The target was a PqqD family protein from Eubacteriales.

Target sequence: MKTKKGFLLRHLGDEAMVVAIGEASKSFNGMIRLNETGAFYWKELEQGATPEELVAKTLERYEGVDAETARRDVQAFLESIEVALESDGADH

Starting antibody Fv: VH: QVQLVQSGAEVKKPGSSVKVSCKASGGTSRGLIYSWVRQAPGQGLEYLGYILQKNGKTNYNEKFKGRVTITADKSTSTAYMELSSLRSEDTAVYYCARSFEPGPNVDVIFIVWGQGTMVTVSS VL: DVVMTQSPLSLPVTLGQPASISCRSSQSLVDSNGENYLNWFQQRPGQSPRRLIYKNIIRASGVPDRFSGSGSGTDFTLKISRVEAEDVGVYYCMQEYQVPYTFGQGTKLEIK

All structures and binding effects described here were predicted by computation, and none was measured.

The first design changed H:Arg30Lys in CDR-H1 (H: and L: mark the antibody's heavy and light chains, each numbered sequentially). Predicted binding was reduced relative to the starting antibody, which remained the baseline. The arginine had rested against the target's Glu79, on a helix, and formed a salt bridge with it. Lysine kept the positive charge but could not be placed reliably. Charge alone was apparently not enough, and arginine's longer reach or broad guanidinium group may have mattered.

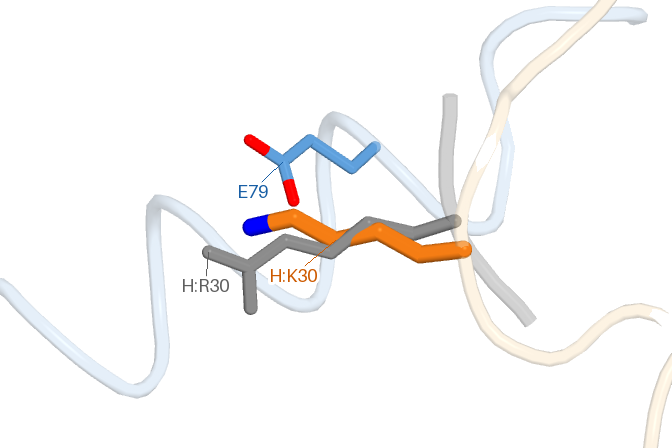
H:Arg30Lys near the target's Glu79, with the variant overlaid on the earlier pose and the old side chain in gray, the new one in orange and the target residue in blue. Throughout, dashed lines are the polar contacts of just the one model drawn; the text goes by what most predictions agree on, which may be fewer bonds.

H:Asp107Tyr, in CDR-H3, ranked lower than the baseline. The aspartate's backbone had been hydrogen bonded to the backbone of the target's Arg33, in a strand. Tyrosine could in principle have made the same bond, but its modelled position was uncertain. A small acidic side chain plausibly suited the neighborhood of an arginine better than a bulky neutral ring did.

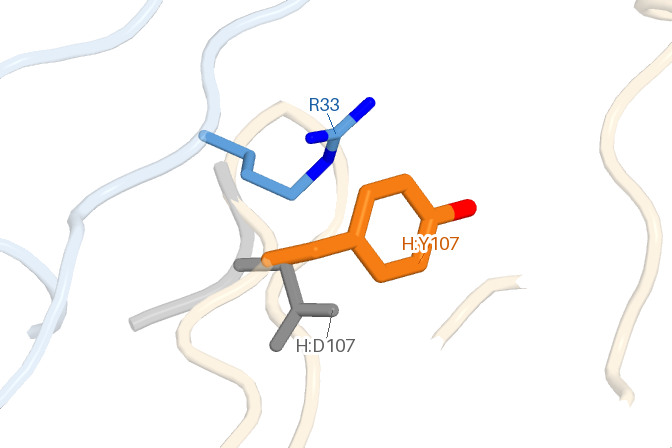
H:Asp107Tyr, shown with the target's Arg33.

Further along the same loop, H:Phe110Arg was predicted to diminish binding. The phenylalanine had lain against Phe28 and Gly30 in a loop of the target. No dependable arrangement emerged for the arginine, so the cause stayed open, though a long, positively charged side chain may have been a poor match for that loop.

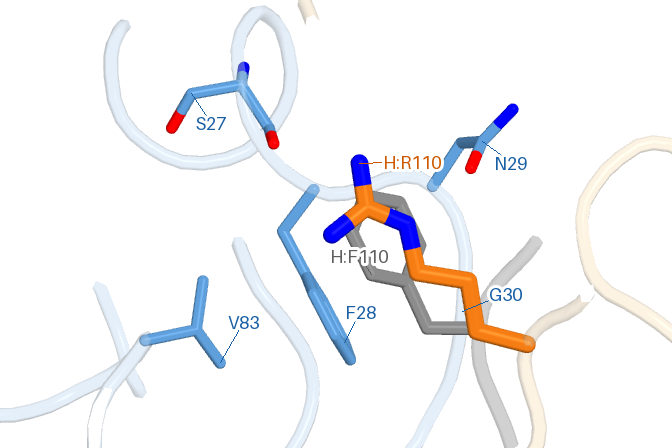
H:Phe110Arg, shown with the target's Ser27, Phe28, Asn29, Gly30 and Val83.

With H:Asn105Leu, also in CDR-H3, predicted binding was reduced. The asparagine had nestled against the target's Asn35 and Thr37, with hydrogen bonding to Asn35 that went beyond the pairing of their backbones. Leucine is similar in size, but its side chain cannot form hydrogen bonds. Losing the amide in this polar spot was a likely cost, although the leucine's placement was too uncertain to confirm it.

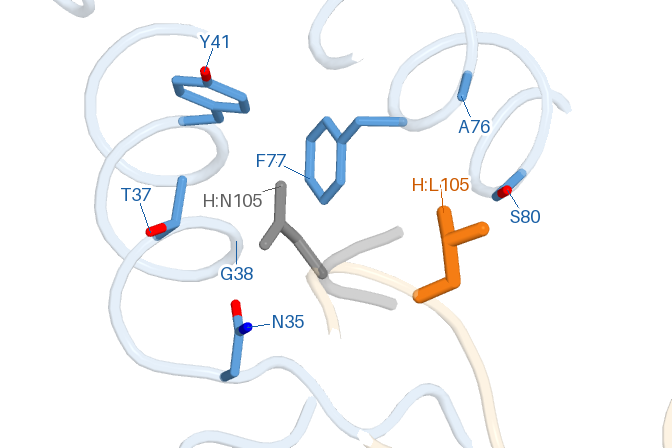
H:Asn105Leu, shown with target residues including Asn35, Thr37, Tyr41 and Phe77.

The CDR-H3 change H:Phe100Tyr was predicted to improve binding, and this design became the baseline. The phenylalanine had made no consistent contact with the target, whereas the tyrosine just reached the target's helical residues Ser80 and Val83. The added hydroxyl lengthened the side chain and gave it a polar tip, which may have suited the edge of the interface. Such faint contact explained the gain only in part.

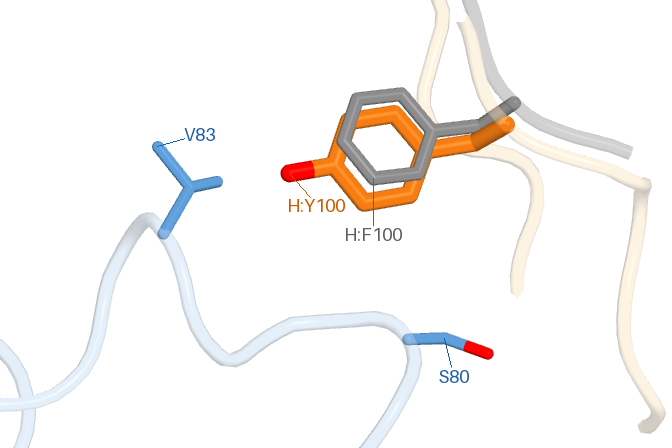
H:Phe100Tyr, shown with the target's Ser80 and Val83.

H:Ile109Gly, in CDR-H3, ranked far lower than the new baseline. The isoleucine had paired its backbone with that of the target's Met31 while leaning on Met31 and Arg33, along the same strand. The glycine version could not be positioned with confidence. Removing the side chain probably cost both nonpolar contact and stiffness, since a branched residue favors the extended shape needed for strand pairing and glycine lets a backbone move freely.

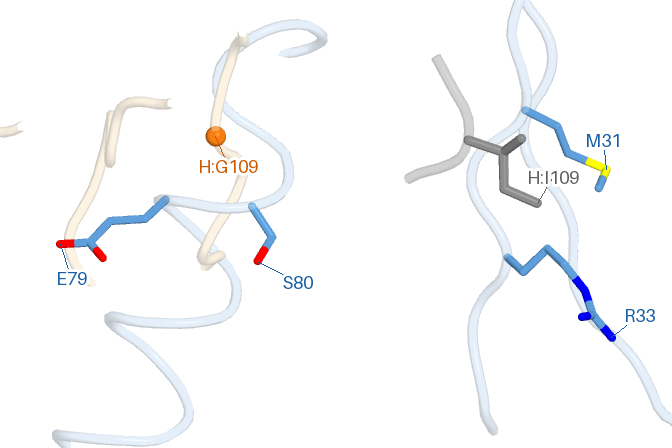
H:Ile109Gly, with the variant overlaid on the earlier pose, alongside the target's Met31, Arg33, Glu79 and Ser80.

In CDR-H1, H:Gly27Asn was expected to hurt binding. Neither residue held a lasting contact with the target, so the contacts did not explain the result. One possibility is that the loop relied on a backbone shape that glycine adopts more easily.

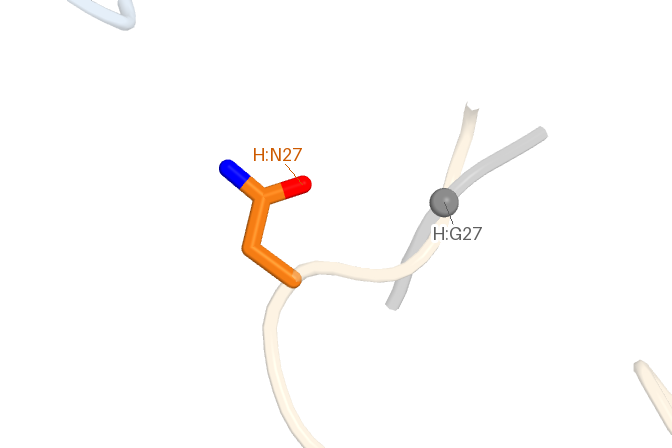
H:Gly27Asn, with the earlier antibody overlaid on the new pose and no target residue near enough to be drawn.

L:Glu35Gln, in CDR-L1, was predicted to impair binding. The glutamate had been in a mixed electrostatic setting, forming a salt bridge with the target's Arg33 while sitting near the negative charge of the target's Glu15. Glutamine only grazed those residues. Neutralizing the side chain removed the attraction and the repulsion together, and the outcome suggested that the attraction had counted for more.

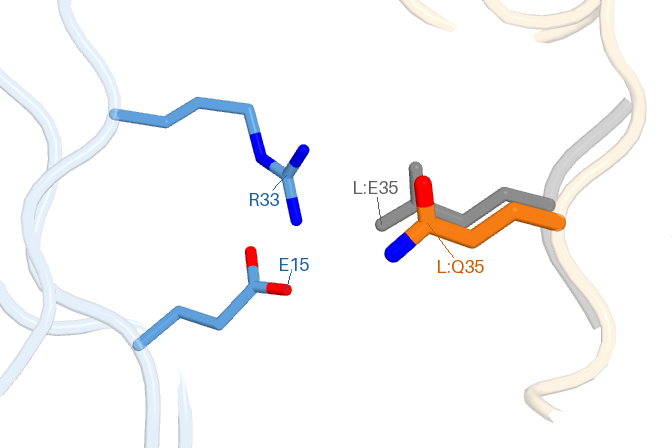
L:Glu35Gln, shown with the target's Glu15 and Arg33.

Back in CDR-H3, H:Ile109Leu left predicted binding essentially unchanged, and the baseline kept its isoleucine. Leucine preserved both the backbone hydrogen bond to the target's Met31 and the contact with Met31 and Arg33. Read alongside the glycine design, this suggested that the position needed a substantial hydrophobic side chain but tolerated a shift in where it branched.

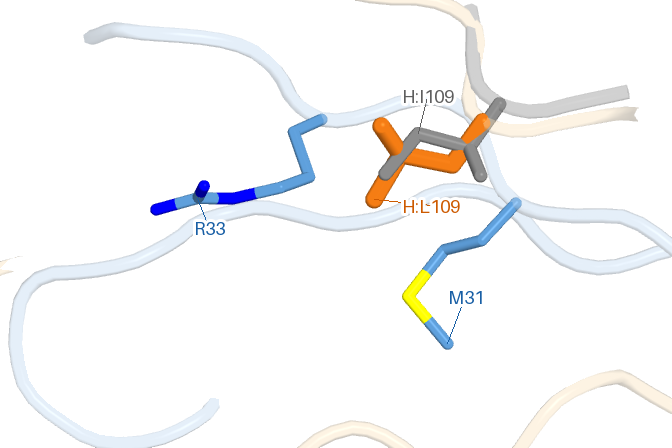
H:Ile109Leu, shown with the target's Met31 and Arg33.

H:Phe110Glu was predicted to boost binding greatly, and it joined H:Phe100Tyr in the baseline. Like the phenylalanine, the glutamate lay against the target's Phe28 and Gly30, but it also formed a hydrogen bond to the backbone of the target's Asn29. Loops often leave backbone NH groups exposed, and a carboxylate is a good acceptor for them. That reading also fitted the lower rank of arginine here, since its side chain donates hydrogen bonds and could not have filled the same role.

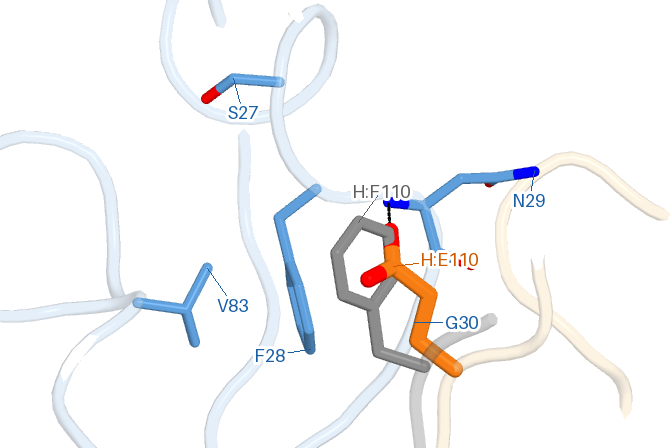
H:Phe110Glu, shown with the target's Ser27, Phe28, Asn29, Gly30 and Val83.

The design carrying H:Tyr100Lys ranked lower, so the tyrosine stayed. In the baseline it had only brushed the target's Val83, while the lysine formed a hydrogen bond to the backbone of the target's Ser80. Some contacts appeared elsewhere, including H:Val108 against that same serine. However, H:Glu110 lost its hold on the target's Asn29 backbone and Gly30, and L:Ile58 came away from the target's Arg33. The new hydrogen bond seemed to have come at the expense of more valuable interactions.

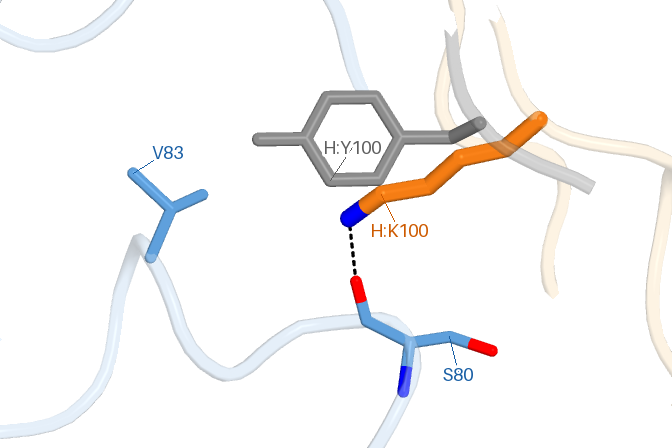
H:Tyr100Lys, shown with the target's Ser80 and Val83.

After H:Glu110Leu, predicted binding was sharply reduced. Leucine still fitted against the target's Phe28, Asn29 and Gly30, and H:Pro104 even gained contact with the target's Asp73, but the hydrogen bond to the Asn29 backbone was gone. Phenylalanine and leucine had both covered this loop, and both ranked far below glutamate. That pointed to the carboxylate as the source of the advantage.

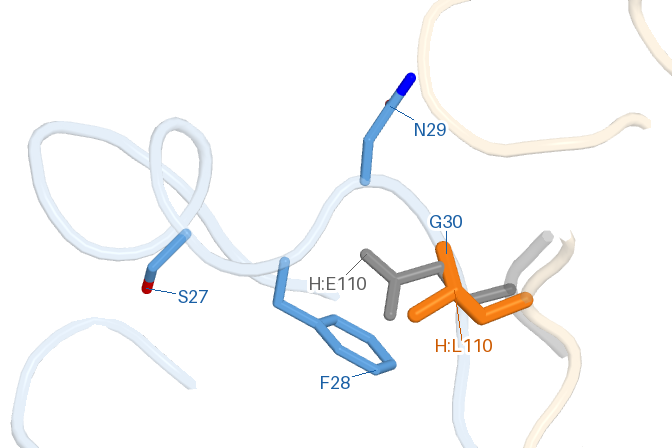
H:Glu110Leu, shown with the target's Ser27, Phe28, Asn29 and Gly30.

H:Gly31Ala, in CDR-H1, was expected to help binding and was carried into the baseline. The glycine had had no stable contact with the target, and the alanine lightly touched the target's Glu79 and Ser80. The clearer differences lay elsewhere: H:Arg30 gained a salt bridge with the target's Glu82, and H:Tyr100 settled against the target's Phe28 and Val83. Alanine restricts a backbone more than glycine does, so it may have steadied the loop and helped nearby side chains into place.

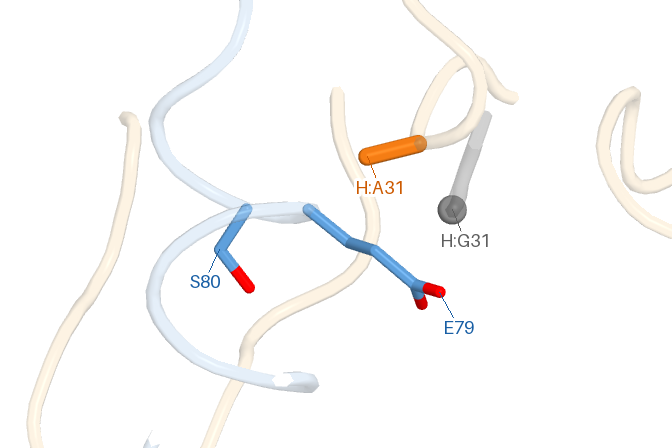
H:Gly31Ala, shown with the target's Glu79 and Ser80.

Nearby, H:Ile33Leu ranked about level with the baseline and was not kept. Neither side chain engaged the target consistently, although surrounding contacts shifted. H:Arg30 moved its salt bridge from the target's Glu82 to Glu79, H:Ser29 formed a hydrogen bond to the Glu79 backbone, and H:Ala31 closed on the target's Ser80, while H:Tyr100 drew back from the target's Val83. These gains and losses appeared to cancel.

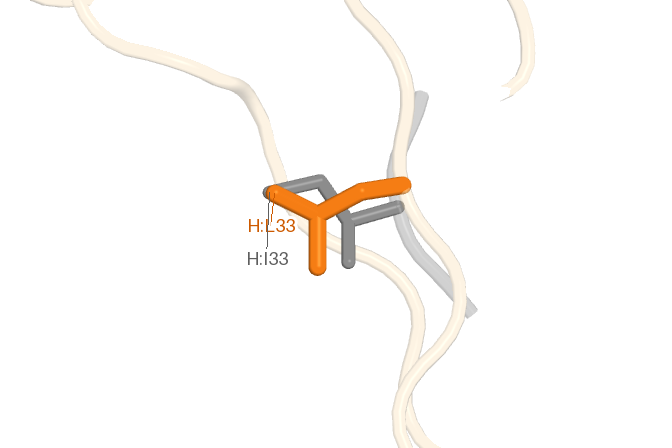
H:Ile33Leu, with no target residue near enough to be drawn.

H:Ser29Asp, also in CDR-H1, made no appreciable difference to predicted binding, and the baseline stood. The serine had skimmed the target's Glu79 and Glu82. Aspartate made fuller contact, with the target's Glu82 and Val83, but brought its negative charge close to that of Glu82. Among other shifts, H:Arg30 gained a salt bridge with the target's Glu79 and H:Val2 lost contact with the target's Ser27. Repulsion from this acidic helix may have offset the closer fit.

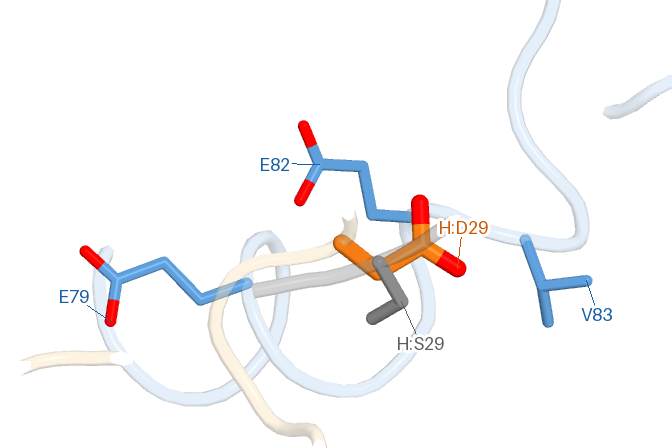
H:Ser29Asp, shown with the target's Glu79, Glu82 and Val83.

In CDR-H2, H:Lys54Tyr was predicted to impair binding severely. The lysine had formed a salt bridge with the target's Glu79, and the tyrosine found no steady partner on the target. H:Arg30 turned to Glu79, giving up its salt bridge and backbone hydrogen bond with the target's Glu82, and H:Tyr100 lost contact with the target's Val83. A similar rearrangement had accompanied H:Ile33Leu at no evident cost, which made the missing lysine salt bridge the likelier cause of the drop.

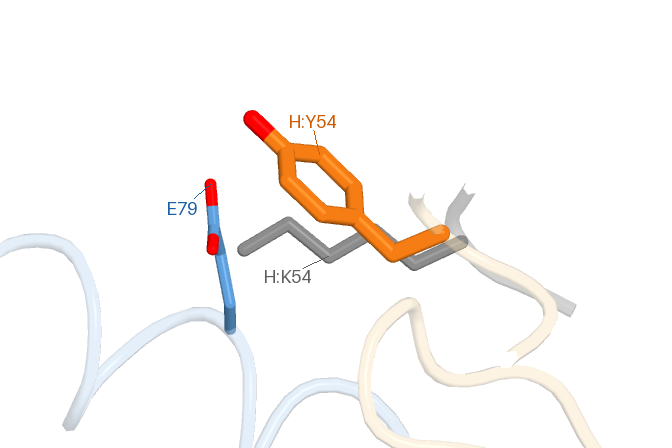
H:Lys54Tyr, shown with the target's Glu79.

The best design overall combined H:Gly31Ala, H:Phe100Tyr and H:Phe110Glu with an unchanged light chain. It ranked far higher than the starting antibody, and its interface was predicted with confidence.

Final antibody Fv: VH: QVQLVQSGAEVKKPGSSVKVSCKASGGTSRALIYSWVRQAPGQGLEYLGYILQKNGKTNYNEKFKGRVTITADKSTSTAYMELSSLRSEDTAVYYCARSYEPGPNVDVIEIVWGQGTMVTVSS VL: DVVMTQSPLSLPVTLGQPASISCRSSQSLVDSNGENYLNWFQQRPGQSPRRLIYKNIIRASGVPDRFSGSGSGTDFTLKISRVEAEDVGVYYCMQEYQVPYTFGQGTKLEIK

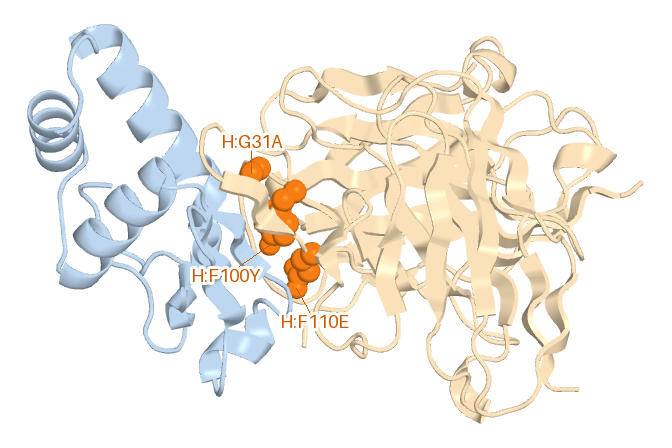
The whole final complex, with the target in pale blue, the antibody in pale orange and the side chains that differ from the start as orange spheres.

Against this target, the predictions favored a CDR-H3 running alongside the target's strand, with H:Asn105, H:Asp107 and H:Ile109 pairing their backbones with the target's Asn35, Arg33 and Met31. The preferred side chains were a polar amide at H:105, a small acid at H:107, which formed a salt bridge with the target's Arg33 in the final model, and isoleucine or leucine at H:109. Between them, H:Val106 and H:Val108 covered the target's hydrophobic Phe28, Ile32, Leu34 and Phe77, though neither valine was varied. The largest predicted gain came from glutamate at H:110, within hydrogen bonding reach of the target's Asn29 backbone.

Around that core, the predictions favored complementary charges: arginine at H:30 and lysine at H:54 facing the target's Glu82 and Glu79, and glutamate at L:35 facing its Arg33. Tyrosine at H:100, alanine at H:31 and glycine at H:27 were also preferred, for less certain reasons. The changes to avoid were those that removed the salt bridges, stripped the side chain from H:109, or put a hydrophobic or positive residue at H:110. A new contact did not by itself raise predicted binding when it brought like charges together or displaced interactions elsewhere.